Interviewer: This site mixes greasy side chains, exposed loop backbone and scattered charges. How does a small helical binder cover the first while satisfying the rest? The target is Activator of Hsp90 ATPase homologue 1/2-like C-terminal domain-containing protein.

Target sequence: MNQTVKPDTQGIVVEEIFPHAPEVIWKALTNGELIGRWLMAPTGFEAVVGNRFTFQTTPAGRWDGTIHCEVLEVAPNERLSYAWKGGHDSNVGYGAPLETVVTFSLSRAETGTRLRLVHSGFVLPANETAYRKMSEGWKKVVANLDRIAGEEASSKQLH

Starting binder: MTVLEQAKKALPDEEERIEFYAVLHRLADEYEEKTGIDVSGFFGPKAQEKAFDWLLEKFRKEKAQ

Designer: Every structure here is computed, and every verdict on binding comes from a prediction about the interface, not a measurement.

Interviewer: The first candidate is I18A. In the binder's second helix, Ile18 rests against target Gly61 and Arg62.

Designer: Predicted affinity is lower. Alanine reaches only Arg62 and probably covers too little of that loop.

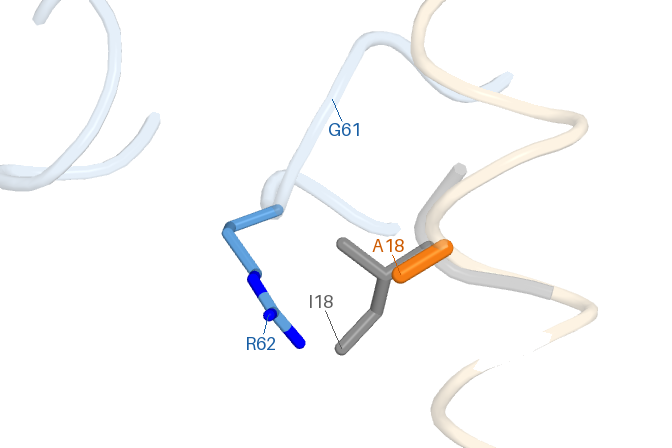
I18A beside target Gly61 and Arg62, with the old side chain gray, the new orange and the target blue. Only one of the repeated predictions is pictured each time, with dashes for its possible hydrogen bonds; some don't hold up in repeat predictions, and the text doesn't count them.

Interviewer: What about I18N, at the same contact?

Designer: The modelled interface deteriorates. Asparagine also touches just Arg62, and its polar amide may suit arginine's hydrocarbon stem poorly.

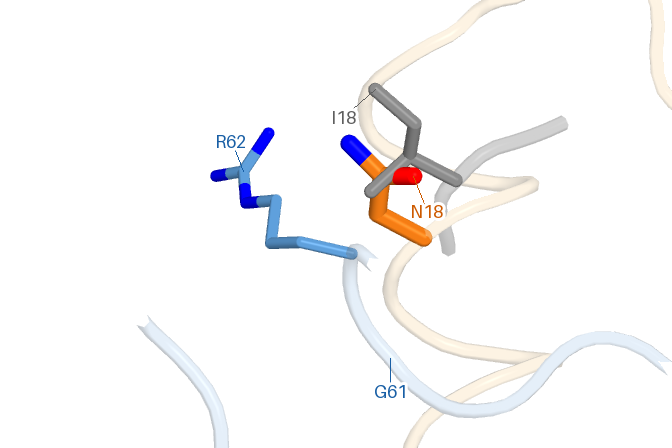
I18N with target Gly61 and Arg62.

Interviewer: I37V shortens a binder loop residue with no steady target contact.

Designer: Predicted affinity is essentially unchanged. Valine makes no steady contact either, and Ile37 stays.

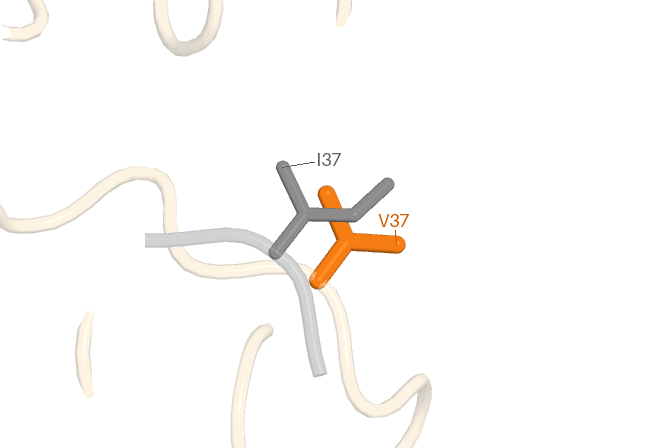
I37V, with no target residue near enough to draw.

Interviewer: F42Y? Binder Phe42, in that loop, lies against target Thr57, Trp63, Tyr94 and Met134, and its backbone hydrogen-bonds to Thr57.

Designer: The replacement is computed to be favorable, giving the best design so far. Tyrosine keeps the backbone bond and packs against target Tyr94, Ala130 and Met134, while binder Gly41 also bonds to Thr57. A ring with a polar tip seems to suit this partly polar recess.

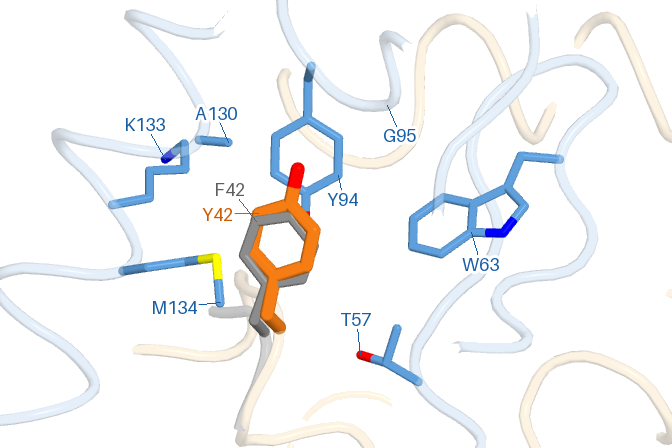
F42Y among target Thr57, Trp63, Tyr94, Gly95, Ala130, Lys133 and Met134.

Interviewer: L4R changes a first-helix leucine that now touches target Pro59.

Designer: Predicted affinity hardly moves, so leucine stays. Arginine hydrogen-bonds to target Gln56 and Thr66 and forms a salt bridge with Asp64, but these bonds may only repay the cost of displacing water.

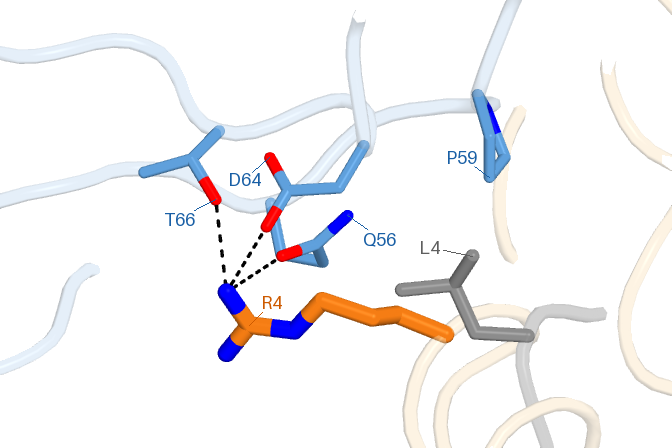
L4R near target Gln56, Pro59, Asp64 and Thr66.

Interviewer: D38K reverses the charge of a binder loop aspartate paired with target Lys140.

Designer: The modelled interface improves, and this becomes the best design so far. Lysine lies against Lys140, and binder Ser40 gains a hydrogen bond to target Lys133. The loop may settle differently, though the contacts don't fully explain the gain.

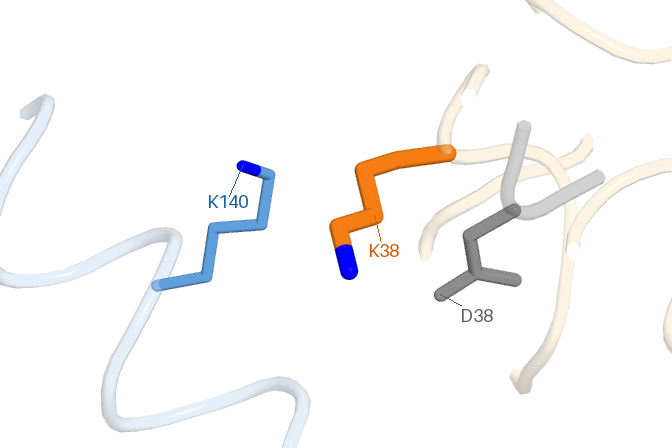
D38K beside target Lys140.

Interviewer: And L55V, in the third helix, where leucine has no steady target contact?

Designer: It is computed to be neutral and is not kept. Valine stays off the target too, although binder His25 picks up contacts with target Thr58, Pro59 and Ala60.

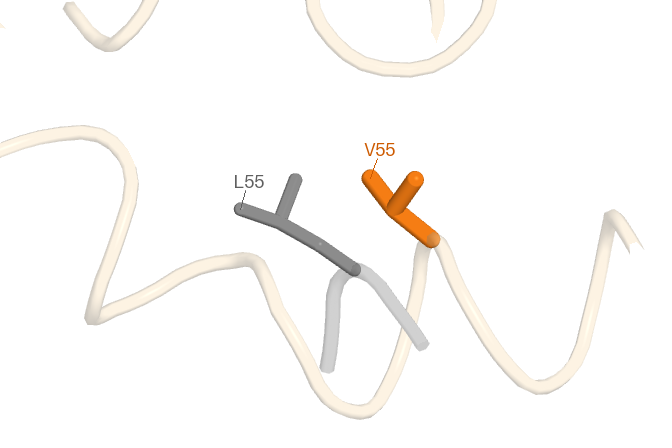
L55V, with no target residue within drawing range.

Interviewer: Next come E15V, I18L, Y42L and F43L together. Binder Glu15 pairs with target Arg62, which Ile18 also touches. Tyr42 occupies its recess, and Phe43 fills a pocket of target Leu39, Met40, Trp84, Met134, Gly137, Trp138 and Val141.

Designer: Predicted affinity is far lower. The binder shifts: Leu42 takes over the pocket, Leu43 moves to target Met40 and Thr57, and the Arg62 salt bridge disappears. The two rings may fix the loop's position, but no replacement is isolated here.

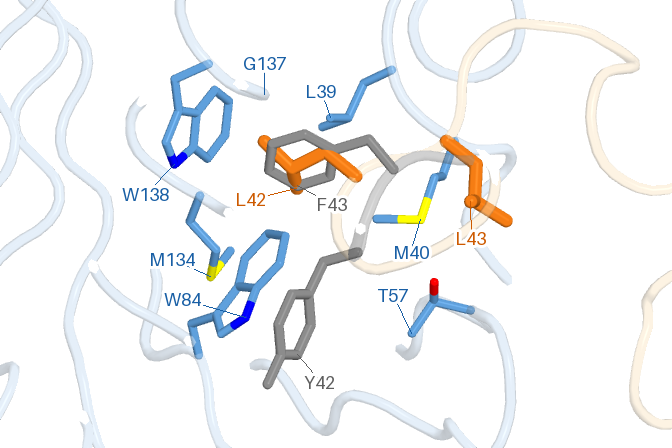
Y42L and F43L with target Leu39, Met40, Thr57, Trp84, Met134, Gly137 and Trp138.

Interviewer: What of L4I, E15F, A22L and G41R? Leu4 touches target Pro59 and Glu15 pairs with Arg62. Ala22 grazes target Gly61, while Gly41 brushes Thr57, Thr58, Tyr94 and Lys133.

Designer: The set is computed to be strongly unfavorable, with no reliable placement of the binder. Larger side chains at binder positions 22 and 41 could cause crowding, but that is conjecture.

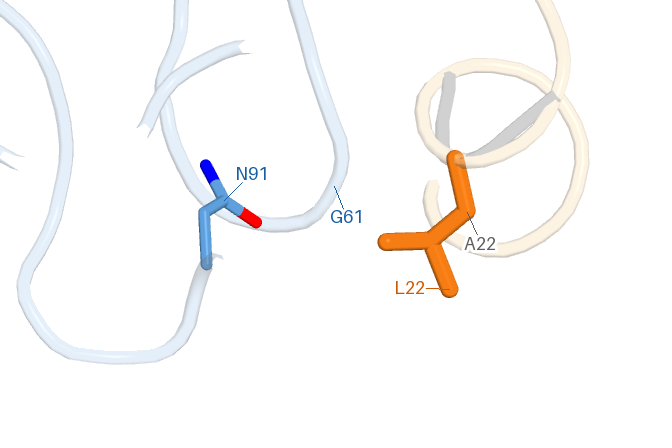
A22L laid onto the earlier design's pose, near target Gly61 and Asn91.

Interviewer: Now L4H, Y21F, L24M and F43Y. Leu4 meets target Pro59, Tyr21 covers Pro59 through Gly61, and Leu24 touches Thr58 and Pro59. Phe43 is in its pocket.

Designer: The modelled interface deteriorates sharply. The first three stay on that target loop, but Tyr43 leaves the pocket for target Glu136, Gly137 and Lys140, and binder Tyr42 loses its bond to Thr57. The greasy pocket may reject a hydroxyl, though the other replacements could contribute.

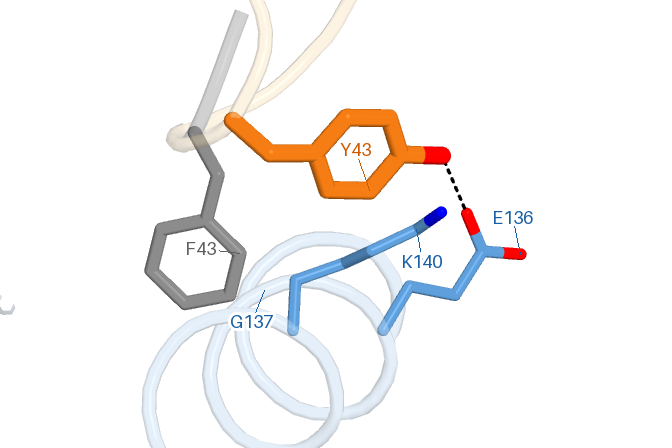
F43Y with target Glu136, Gly137 and Lys140, the old binder laid onto the new pose.

Interviewer: And E15Y, I18T, G41R and F43H? That involves both contacts with target Arg62, the glycine brushing target Thr57, and the pocket ring.

Designer: Predicted affinity is much lower, and no trustworthy pose emerges. Polar groups replacing binder Ile18 and Phe43 are plausible culprits, but blame cannot be assigned.

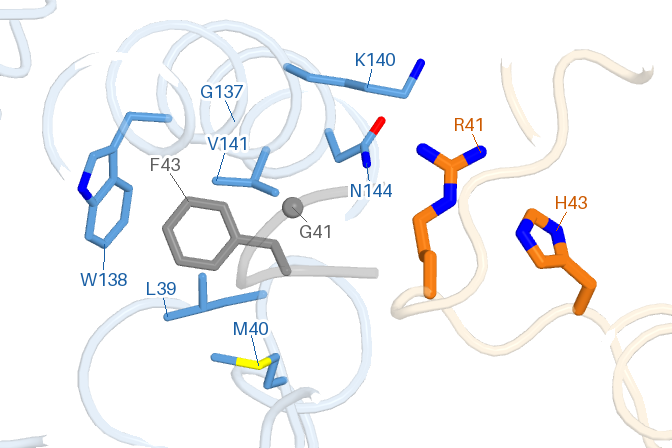
F43H and G41R laid onto the earlier design's pose, with target Leu39, Met40, Gly137, Trp138, Lys140, Val141 and Asn144.

Interviewer: I18L alone? Isoleucine still rests on target Gly61 and Arg62.

Designer: The modelled interface holds about level, so isoleucine stays. Leucine touches only Arg62, as alanine and asparagine do, which suggests that hydrophobic bulk matters more than reaching Gly61. Binder Glu15 loses its salt bridge without evident cost.

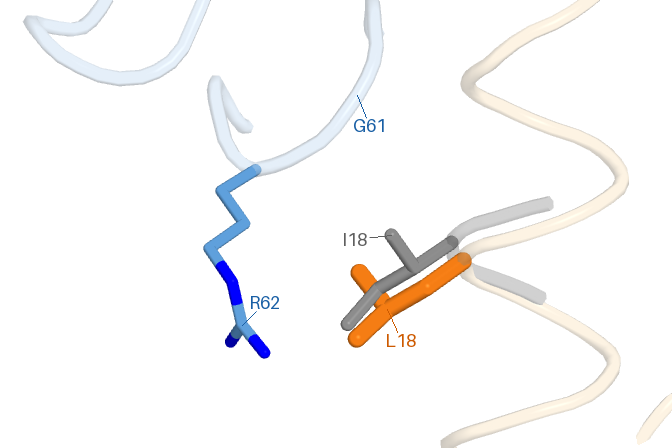
I18L beside target Gly61 and Arg62.

Interviewer: Consider L4R, E14K, A28L and G44I. Leu4 touches target Pro59, while binder Glu14, Ala28 and Gly44 have no steady target contacts.

Designer: Predicted affinity is far higher, making this the best design so far. Arg4 keeps Pro59 and hydrogen-bonds to target Gln56, while the other three still lack steady contacts. Binder His25 gains target Thr58, Pro59 and Ala60. Yet L4R alone and similar His25 contacts both come with neutral results in earlier candidates, so the contacts leave this gain unexplained. The replacements might jointly steady the binder's shape.

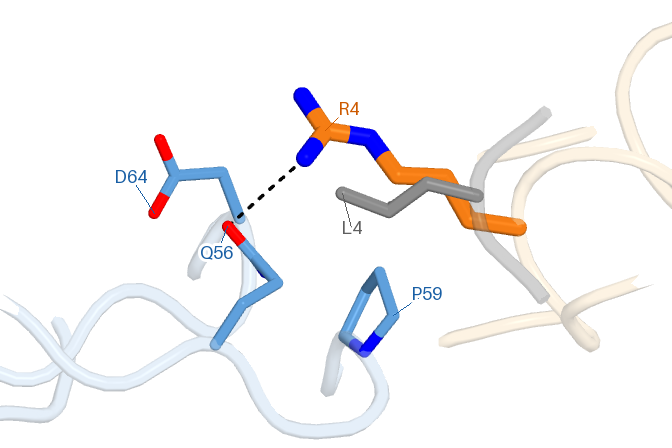
L4R with target Gln56, Pro59 and Asp64.

Interviewer: L24E alters a second-helix leucine that now just skims target Thr58 and Pro59.

Designer: That is computed to be highly unfavorable. Glutamate packs against Thr58, and binder Tyr42 loses a backbone bond to target Tyr94. The charge may be partly buried without a partner, or leucine may support the binder's own fold.

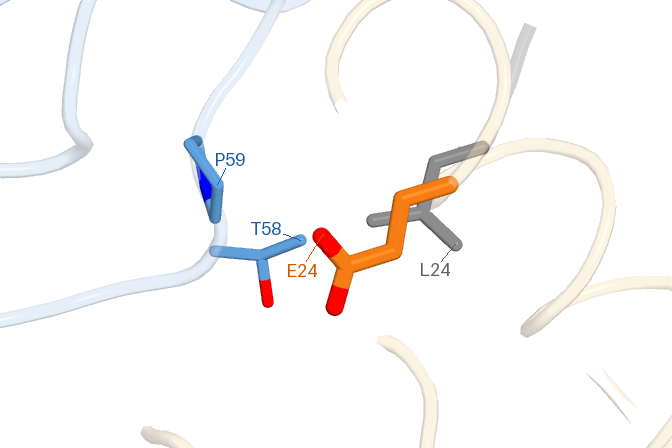
L24E beside target Thr58 and Pro59.

Interviewer: How about E15L, Y21W, H25Y and Y42F? Glu15 pairs with target Arg62, Tyr21 and His25 line the target's Pro59 loop, and Tyr42's contacts now include a hydrogen bond to target Gly95's backbone.

Designer: The modelled interface deteriorates severely, leaving no dependable pose. Y42F undoes a favorable replacement, and larger rings may crowd the loop, but their effects cannot be separated.

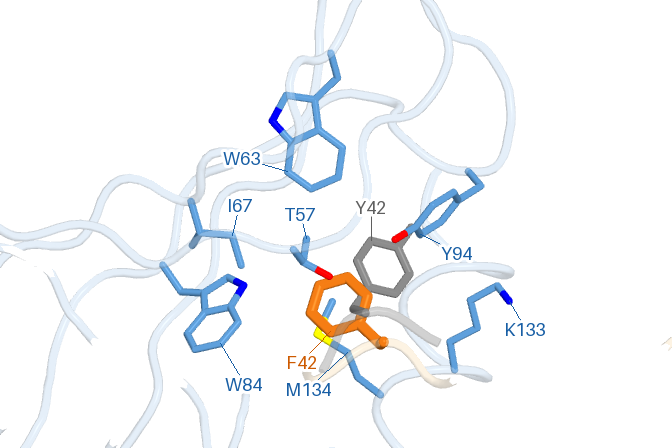
Y42F among target Thr57, Trp63, Ile67, Trp84, Tyr94, Lys133 and Met134.

Interviewer: Y42H alone? Tyrosine contacts target Thr57, Trp63, Tyr94, Gly95, Ala130, Lys133 and Met134.

Designer: Predicted affinity is lower. Histidine keeps Trp63 and Met134 and bonds to Thr57 and Tyr94, but loses Gly95, Ala130 and Lys133. The smaller ring probably lacks the reach.

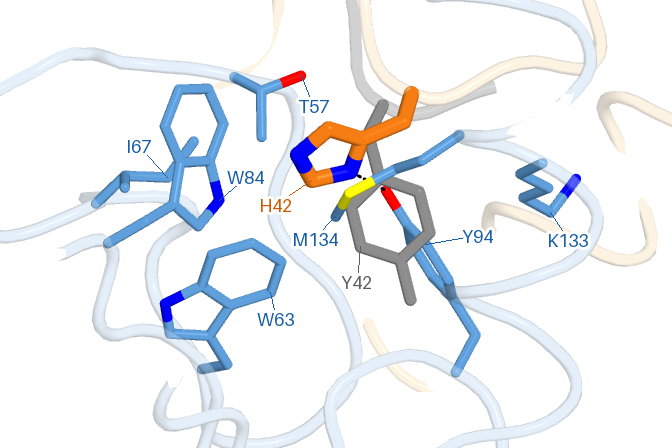
Y42H with target Thr57, Trp63, Ile67, Trp84, Tyr94, Lys133 and Met134.

Interviewer: L28M swaps a second-helix leucine with no steady target contact.

Designer: The change is computed to be about neutral, and leucine remains. Methionine merely grazes target Thr58, apparently adding little.

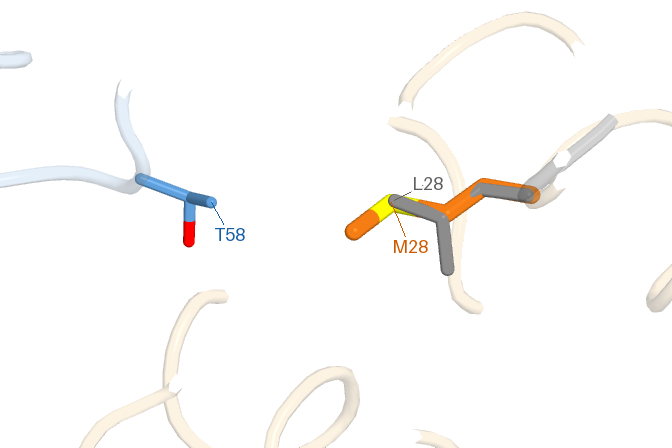
L28M near target Thr58.

Interviewer: And H25D? Binder His25 packs against target Thr58, Ala60 and Tyr94 and hydrogen-bonds to Pro59's backbone.

Designer: The modelled interface deteriorates. Aspartate keeps Tyr94 and gains a salt bridge to target Lys133, but gives up the other three, and binder Ser40 loses its bond to Lys133. The new charge pair seems a poor trade for the ring.

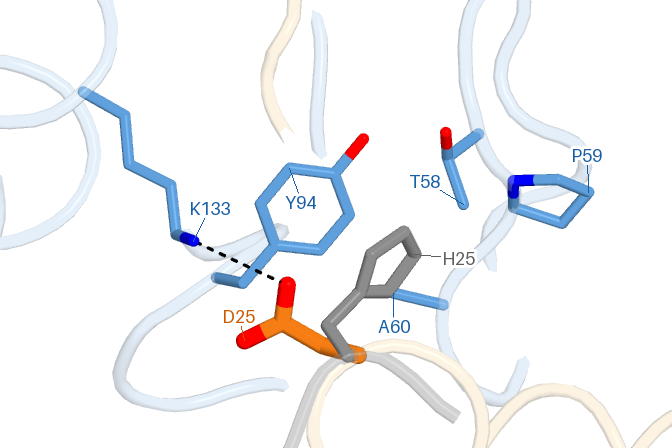
H25D among target Thr58, Pro59, Ala60, Tyr94 and Lys133.

Interviewer: Which design comes out best overall?

Designer: The one carrying L4R, E14K, A28L, D38K, F42Y and G44I. Its predicted affinity is far higher than the starting binder's, and its modelled interface is confident, with binder Lys38 now paired with target Glu136.

Final binder: MTVREQAKKALPDKEERIEFYAVLHRLLDEYEEKTGIKVSGYFIPKAQEKAFDWLLEKFRKEKAQ

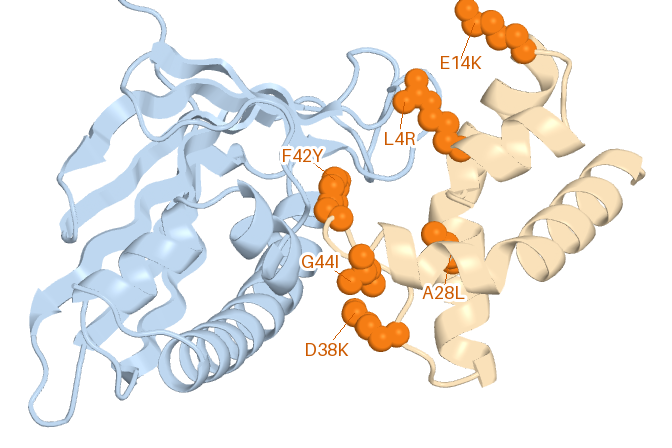
The final complex, with the target pale blue, the binder pale orange and side chains differing from the start as orange spheres.

Interviewer: So what does this target want?

Designer: The predictions favor two neighboring rings on the binder's loop: tyrosine at 42, reaching from target Trp63 toward Gly95, and phenylalanine at 43, in the greasy pocket by target Trp84 and Trp138. The evidence for Phe43 comes only from its contacts and from combined replacements.

Along the target loop from Thr58 to Arg62, they favor a bulky hydrophobic residue at binder position 18, leucine at 24 and histidine at 25, with Tyr21 supplying packing and a backbone bond. Lysine beats aspartate at binder position 38, and Arg4, Lys14, Leu28 and Ile44 are supported as a group.

They argue against small or polar residues at 18, acids at 24 or 25 and histidine at 42, and more tentatively against arginine at 41 or polar rings at 43. An added salt bridge is not in itself a sign of higher predicted affinity.